Scientist: How does a binder grip a surface that is mostly leucine-rich helices and a greasy loop, with few polar side chains to guide it? That is the problem posed by this VanZ like family protein from Roseobacteraceae.

The target sequence is: MTQRITTVLTLALALTIAWGTLSPPGGAGIPWPLSDKQIHALAFCLLVLPLSLTRPASIRWLAPCAFAYGAAIELIQPFVGRSAEWGDLLADGIGIAIGIVPGLIRARLGRAA

The starting design, a 77-residue minibinder with two helices, is: DIFQRIFRIILKILFLLVLEHTKEILEEILEELKERRRRGRERGNPEEVEEIEEIMEDLEEIKEIVEILEIFIEPAA

Computed backbone of the complex, before any changes:
């Protein structure tokens, strides 16, 4: 059950990230307390965080796949009238790096056994 | 624009759901570590106990950060 919930939330978040980043630019003044870079970092952090905790062995696949997902989004953005920004991909990477940390901490436990 | 408003609501809800689910996972892991710590103490293995306590401290800190993020994202309730 925990793993199914984790998978569903991860997929839902991935689709929502795609929706927000690939939608035509409207309402540029988003009334969030976070900047665009902070939103990228938080979203990708939360994208990888639960699965990293439930399946730490999967981090070797999850982190590169999540980063590639962010890169693919940046490559698609010019087709929907948005500019591709290296800063957004960097924020994605920072978020992923932070999000896998709890899973890496848990993975230490498995090695100690 | 109504589409942007809906998007922000959905994203906010998903952030909170993921954070709450992460807290549940961390609590389960911490309970497992308490049991492993107890066994390590029974075996008289202080290195195992110390490592487990370090991991527990790190995971407790992460849980606190998750709780702070929930407060930051959820302005009311």
């Amino acid at each position: 059950m925990t793993q199914r919930i984790t998978t569903v939330l991860t997929l839902a978040l991935a689709l929502t990230i795609a929706w927000g980043t690939l939608s035509p630019p409207g309402g540029a003044g988003i009334p969030w307390p976070l900047s665009d870079k902070q939103i990228h970092a938080l979203a990708f952090c939360l994208l990888v965080l639960p699965l990293s905790l439930t399946r730490p062995a999967s981090i070797r696949w999850l982190a590169p796949c999540a980063f590639a997902y962010g890169a693919a989004i940046e490559l698609i953005q010019p087709f929907v009238g948005r500019s591709a920004e290296w800063g957004d991909l960097l924020a994605d990477g920072i978020g992923i790096a932070i999000g896998i940390v709890p899973g890496l901490i848990r993975a230490r436990l498995g090695r100690a056994a | 624009d109504i589409f942007q408003r809906i998007f922000r609501i959905i994203l906010k809800i998903l952030f909170l759901l993921v954070l709450e689910h992460t807290k549940e996972i961390l609590e389960e892991i911490l309970e497992e570590l308490k049991e492993r710590r107890r066994r390590g103490r029974e075996r008289g293995n202080p290195e195992e106990v110390e490592e487990i306590e370090e991991i527990m401290e790190d995971l407790e800190e992460i849980k606190e950060i998750v709780e702070i993020l929930e407060i930051f994202i959820e302005p009311a309730a």

Colleague: The structures and binding effects here are all computational predictions, not measurements. Each variant is built on the current lead and compared with it.

Scientist: I55V with A76L would impair recognition of the target. True?

Colleague: Not true; predicted recognition improves, and this becomes the current lead. Val55 keeps isoleucine's contacts with target Arg108 and Leu109. In the binder's tail, Ala76 has no steady partner, whereas Leu76 reaches target Trp32 and Pro33, although binder Lys12 and Phe15 lose Trp32. Covering those rings may help, but the substitutions aren't separated.

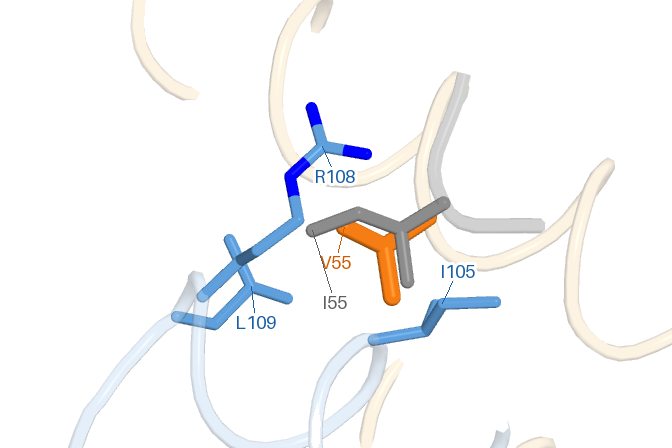
I55V beside target Ile105, Arg108 and Leu109, with the old side chain gray, the new one orange and target residues blue. Only one of the repeated predictions is pictured each time, with dashes for its possible hydrogen bonds; the discussion ignores those that don't recur across predictions.

Scientist: Does D1S with R8M cost us any binding?

Colleague: No cost; predicted binding holds, and the lead stays. Ser1 gives up a marginal contact with target Ala28. Arg8 hydrogen-bonds to the target's Ile30 backbone and meets Trp32, while Met8 lies along Ile30, Pro31 and Trp32, perhaps an even trade.

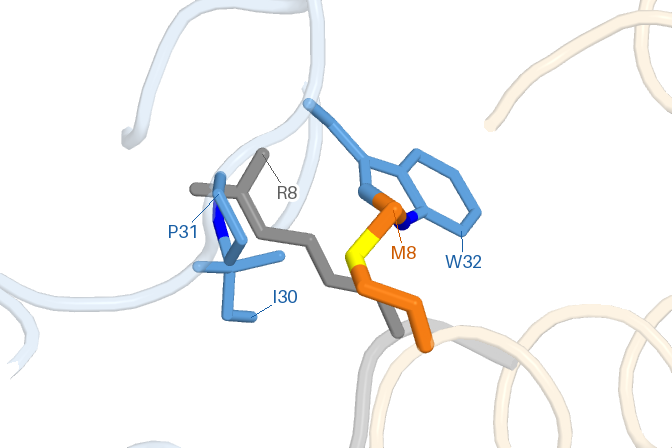
R8M beside target Ile30, Pro31 and Trp32.

Scientist: Would Q4N with R36K be expected to raise or lower binding?

Colleague: Likely neither, so we keep neither. The shorter Asn4 still grazes target Gly26 but not Pro24. Lys36 meets target Ala113, replacing arginine's faint contacts with Leu109 and Arg111. Both preserve the chemistry at the interface's edges.

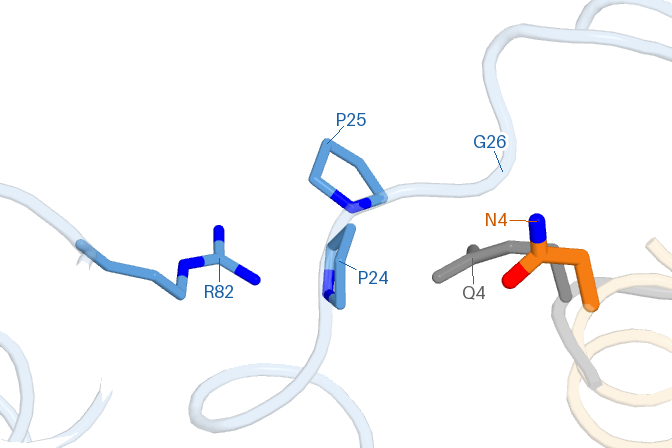
Q4N with target Pro24, Pro25, Gly26 and Arg82.

Scientist: Does binding get worse or better with E28K and I52V?

Colleague: Neither, by prediction, and the lead stands. Two glancing contacts firm up: Lys28 hydrogen-bonds to target Thr2, and Val52 rests against Leu109. Binder Arg36 also bonds to that leucine's backbone. The contacts don't explain why no gain follows.

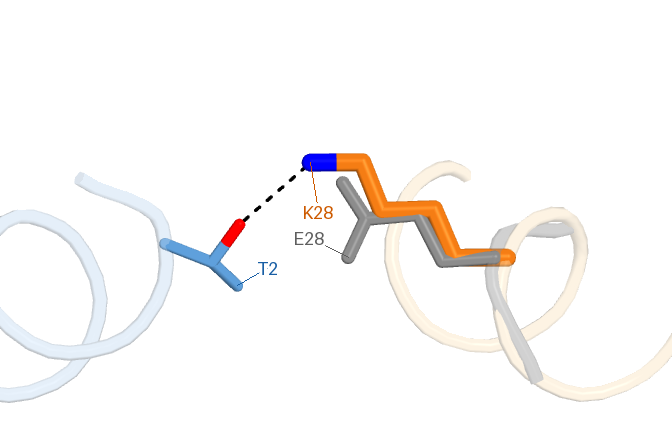
E28K next to target Thr2.

Scientist: Say we put I52Y and I73R into the binder. Gain, loss or no real change?

Colleague: A predicted loss, so both are dropped. Tyr52 engages target Leu109 more fully and adds Ala112, but binder Val55 loses Arg108. Where Ile73 sits against target Leu42, Arg73 only skims it and Leu34. A charge may be unwelcome among those leucines.

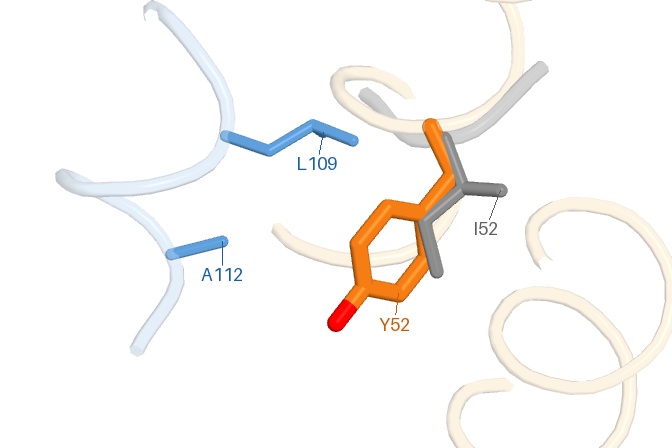
I52Y near target Leu109 and Ala112.

Scientist: L11F with L17Y would impair recognition. True?

Colleague: True, predicted recognition suffers, and the lead is unchanged. Phe11 keeps target Thr16 and adds Leu13 and Ile17, but Tyr17 scarcely reaches Leu9, the target residue that binder Leu17 covers. A bulky phenol may fit there less well than leucine.

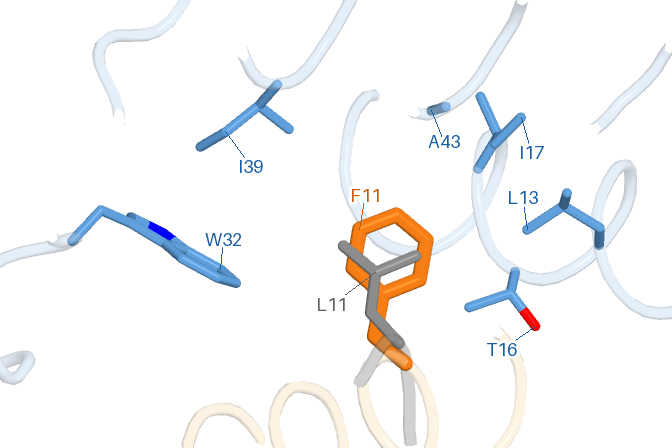
L11F among target Leu13, Thr16, Ile17, Trp32, Ile39 and Ala43.

Scientist: Do L17T and H21M cost us anything?

Colleague: Yes, computed binding falls, so neither stays. Thr17 still meets target Leu9. His21 nestles among target Thr2, Ile5, Thr6 and Leu9, hydrogen-bonding to Thr6 and the Thr2 backbone, while Met21 retains only Ile5 and Leu9. Methionine cannot replace histidine's ring nitrogens, which plausibly contributes.

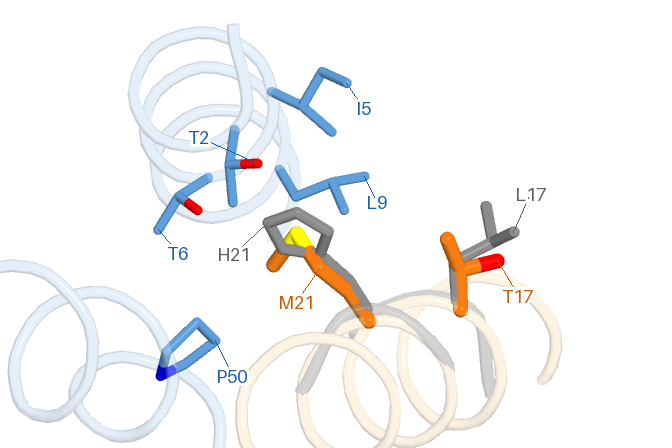
H21M and L17T with target Thr2, Ile5, Thr6, Leu9 and Pro50.

Scientist: Relative to the current lead, would L14T with A77P raise or lower binding?

Colleague: Raise it greatly, by prediction, and both carry forward. Thr14 keeps target Leu13 but gives up Ala12 and Thr16. Ala77 has no lasting contact, whereas Pro77 lies against target Pro31 and Trp32, with a backbone hydrogen bond to Trp32. Binder Phe7 gains Ile30, Phe15 regains Trp32, and Arg8 shifts from Trp32 to Pro31. Rigid proline may settle the tail onto the target loop, though Thr14 could contribute.

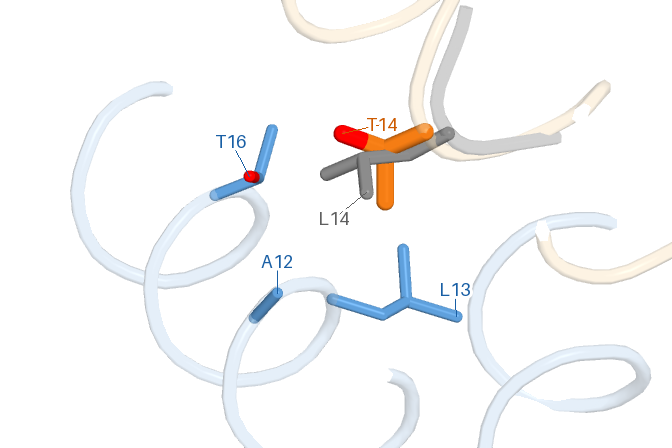
L14T beside target Ala12, Leu13 and Thr16.

Scientist: Is binding worse or better with D58E and I62V?

Colleague: Neither, in the prediction, so the lead stays. Glu58 keeps target Ile105 and adds a salt bridge to Arg108, while Val62 still meets Pro102. An exposed ion pair competes with water, which may limit its value.

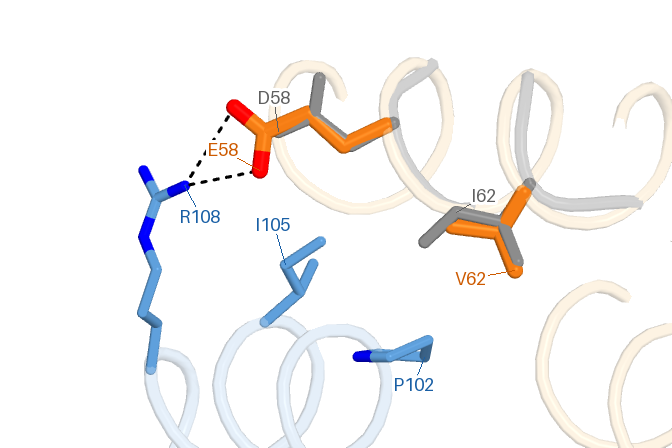
D58E and I62V with target Pro102, Ile105 and Arg108.

Scientist: Suppose we introduce L11F and F15M. Gain, loss or no real change?

Colleague: No real change is expected, and neither is kept. Phe11 retains target Trp32 and trades Thr16 for Ile30, Ile39 and Ala43. Met15 holds Trp32, Leu42 and Leu46 but releases Leu13 and Ala43. The added ring may compensate for the one removed a helical turn away.

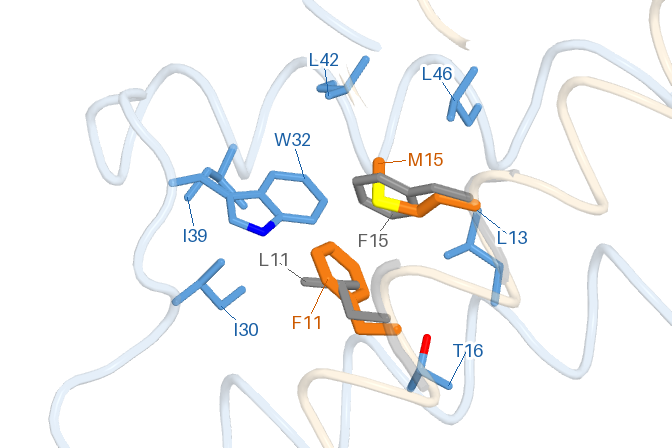
F15M and L11F among target Leu13, Thr16, Ile30, Trp32, Ile39, Leu42 and Leu46.

Scientist: I73V with P77L would impair recognition. Is that true?

Colleague: True, and the predicted damage is large, so both are discarded. Val73, like isoleucine in this lead, only brushes target Leu42. Leu77 still touches Trp32 but loses Pro31 and the backbone hydrogen bond. Binder Phe7, Phe15 and Phe72 also lose loop contacts, suggesting that the tail needs shape as well as hydrophobicity.

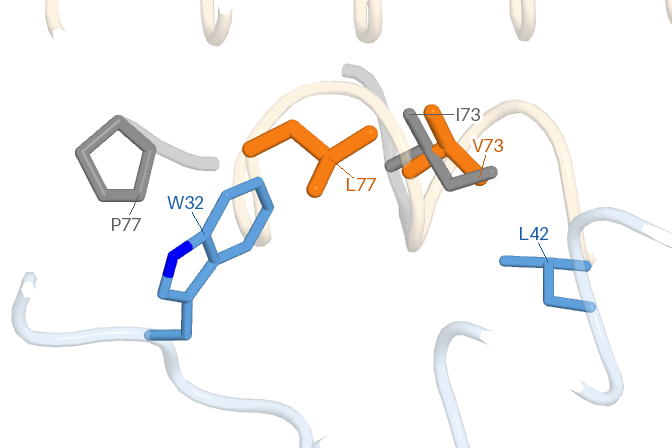
P77L and I73V near target Trp32 and Leu42, with the old binder laid onto the new pose.

Scientist: Is there a cost to Q4D with I62M?

Colleague: None; modelled binding holds, as does the lead. Asp4 skims target Gly27 and Ala28 instead of Gly26 and Gly29. Met62 adds target Ile105 to Pro102, but the extra reach brings no evident benefit.

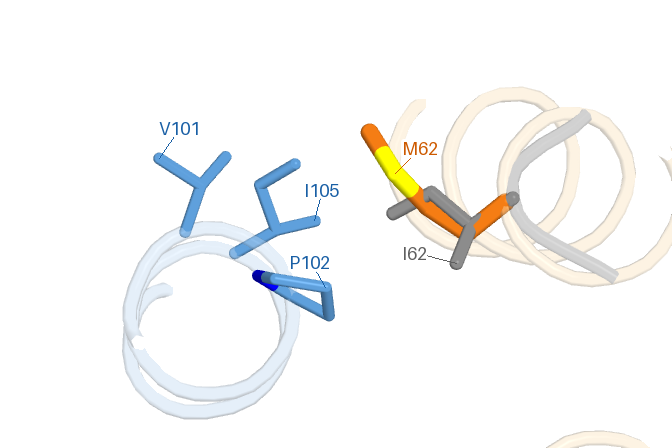
I62M beside target Val101, Pro102 and Ile105.

Scientist: Should F7A with L26F raise or lower binding?

Colleague: Lower it sharply, by prediction, so neither stays. Phe7 spans target Thr16, Trp19, Gly20 and Ile30, while Ala7 reaches only Trp19. Phe26 adds target Pro102 to Leu53, yet binder Leu17, Phe72 and Pro77 all lose contacts. Removing a ring that bridges the target's helix and loop is the likelier cause.

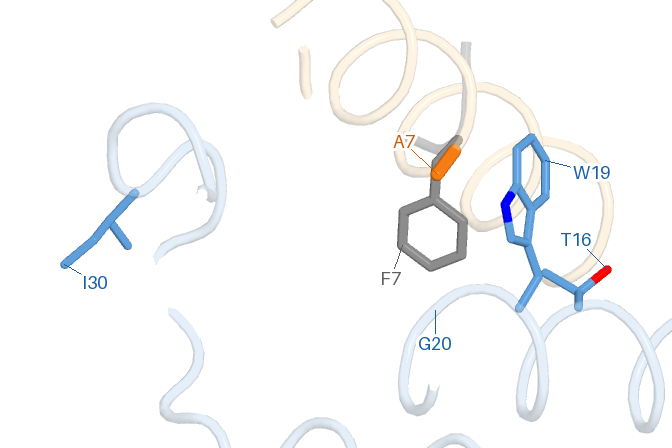
F7A with target Thr16, Trp19, Gly20 and Ile30.

Scientist: With I29V and I62P, does binding get worse or better?

Colleague: Worse, as computed, and the lead stands. Val29 keeps target Arg106 but loses Leu53. Pro62 still meets target Pro102, but proline lacks the backbone amide hydrogen a helix uses and may distort the binder's second helix, where Glu51 loses target Leu109.

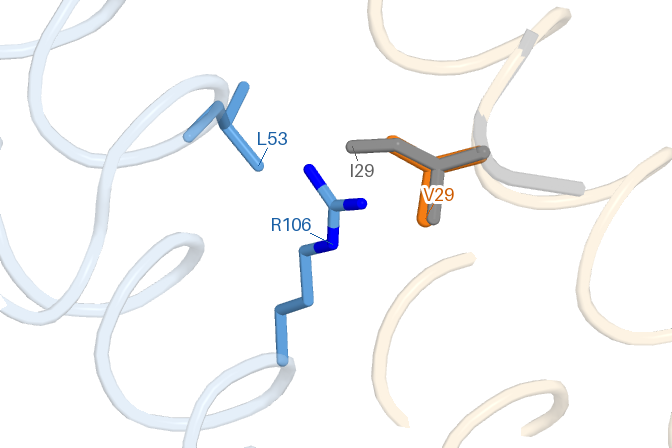
I29V near target Leu53 and Arg106.

Scientist: Say we build in R8L and K12E. Gain, loss or no real change?

Colleague: A large predicted loss, so both go. Position 8 moves from target Pro31 to Ile30, and Glu12 loses lysine's faint touch on Trp32. Binder Pro77 loses both its packing and its hydrogen bond with Trp32, and Phe7 leaves Ile30. The hold on the loop seems to unravel, though neither substitution can be singled out.

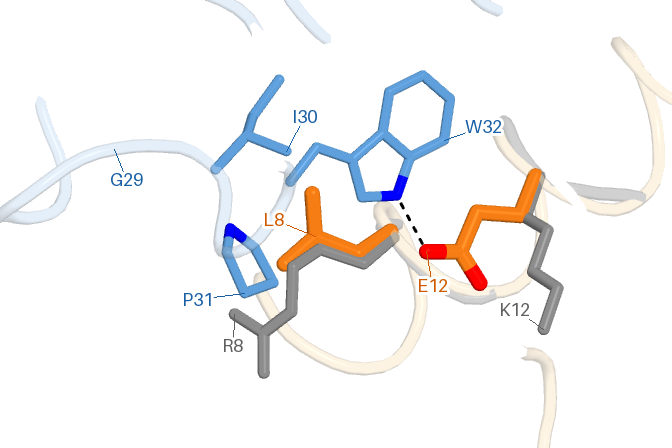
R8L and K12E along target Gly29, Ile30, Pro31 and Trp32.

Scientist: Q4H with R8M would impair recognition. True?

Colleague: Not true; recognition is predicted to improve, making this the current lead. Gln4 only grazes target Gly26 and Gly29, whereas His4 rests on Ala28 and hydrogen-bonds to the Gly29 backbone. Met8 adds Ile30 and Trp32 to arginine's Pro31. Glycine leaves the backbone accessible, which may suit histidine. R8M is neutral alongside D1S, hinting at a role for His4, but that comparison uses a different lead.

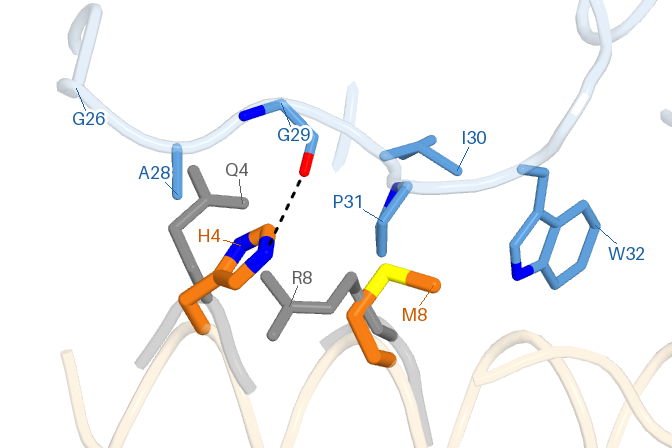
R8M and Q4H with target Gly26, Ala28, Gly29, Ile30, Pro31 and Trp32.

Scientist: Does I10T with I71A cost any binding?

Colleague: No, expected binding holds, and the lead is unchanged. Thr10 preserves isoleucine's contact with target Trp19, perhaps through its similar branched shape. Binder position 71 has no steady target partner either way.

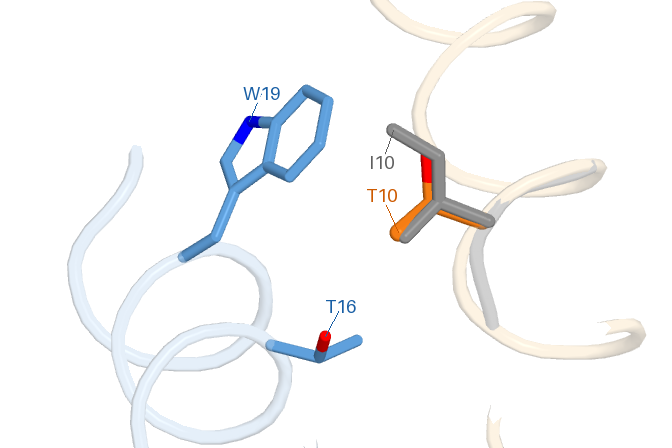
I10T beside target Thr16 and Trp19.

Scientist: Would I10T paired instead with E50A raise or lower it?

Colleague: Neither, by prediction, so these aren't kept. Thr10 again meets target Trp19, and neither Glu50 nor Ala50 engages the target consistently. Position 10 appears to tolerate a smaller, more polar residue.

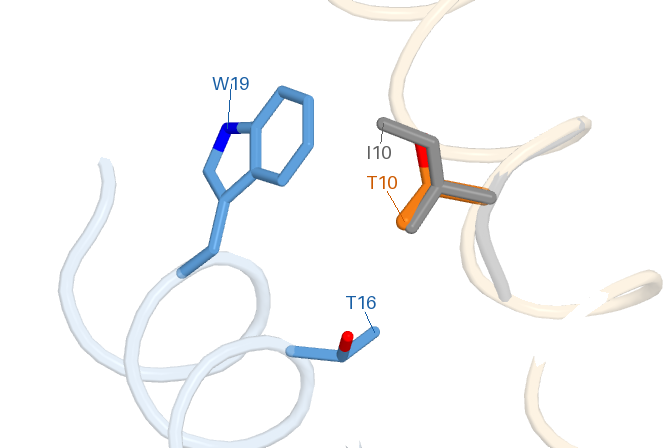
I10T with target Thr16 and Trp19.

Scientist: Is binding worse or better with L17M and I73V?

Colleague: Far worse, as modelled, and both are dropped. Met17 keeps target Leu9, while Val73 loses only a slight touch on Leu42. Elsewhere, binder His4, Ile6 and Phe7 lose Ala28, Trp19 and Ile30 respectively. The local contacts don't explain so large a fall.

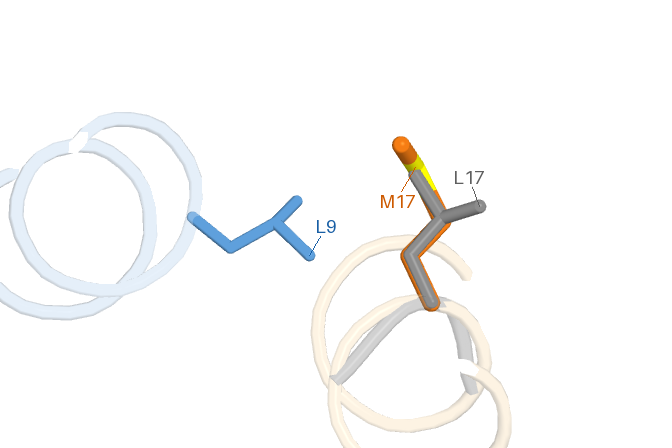
L17M next to target Leu9.

Scientist: Which design is best overall?

Colleague: The one carrying Q4H, R8M, L14T, I55V, A76L and A77P. Its predicted binding is far better than the starting design's, and its interface is modelled with confidence.

Its sequence is: DIFHRIFMIILKITFLLVLEHTKEILEEILEELKERRRRGRERGNPEEVEEIEEVMEDLEEIKEIVEILEIFIEPLP

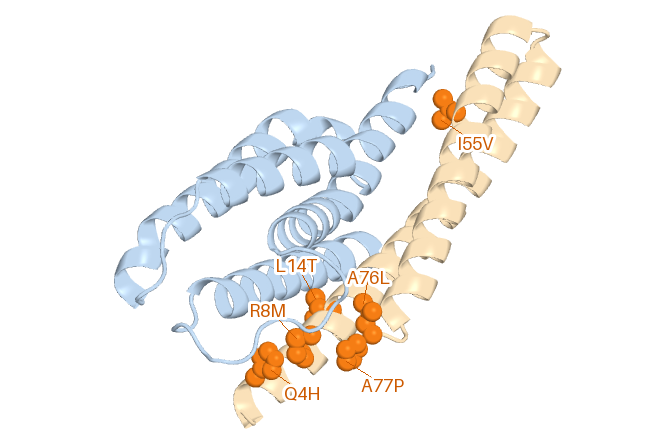
The final complex, with the target pale blue, the binder pale orange and side chains that differ from the start as orange spheres.

Scientist: So what does this target want from a binder?

Colleague: The predictions favor a long hydrophobic face on the first helix. Binder Phe7 bridges target Trp19 and Ile30, Leu11 and Phe15 gather around Trp32, and Leu17 covers Leu9. Binder Val18, Ile25 and Ile29 continue along the target from Leu46 to Thr54, while His21 supplies hydrogen bonding to Thr6. On the second helix, Val55 and Leu59 meet target Ile105, and acidic Glu54 and Asp58 pair with Arg108.

They also favor enclosing the target loop from Ala28 to Pro33, with a hydrogen-bonding histidine at binder position 4, flexible methionine at 8, and leucine and proline at 76 and 77. Threonine is accommodated at 10 and 14, and valine or methionine at 62.

They disfavor shrinking Phe7, removing His21's polar ring, replacing Pro77 with leucine, putting proline at 62, or combining R8L with K12E. Every variant that changes Leu17 or Ile73 also fares worse, so keeping those aliphatic residues is the safer choice. Because the substitutions come in pairs, each single-position preference remains an inference.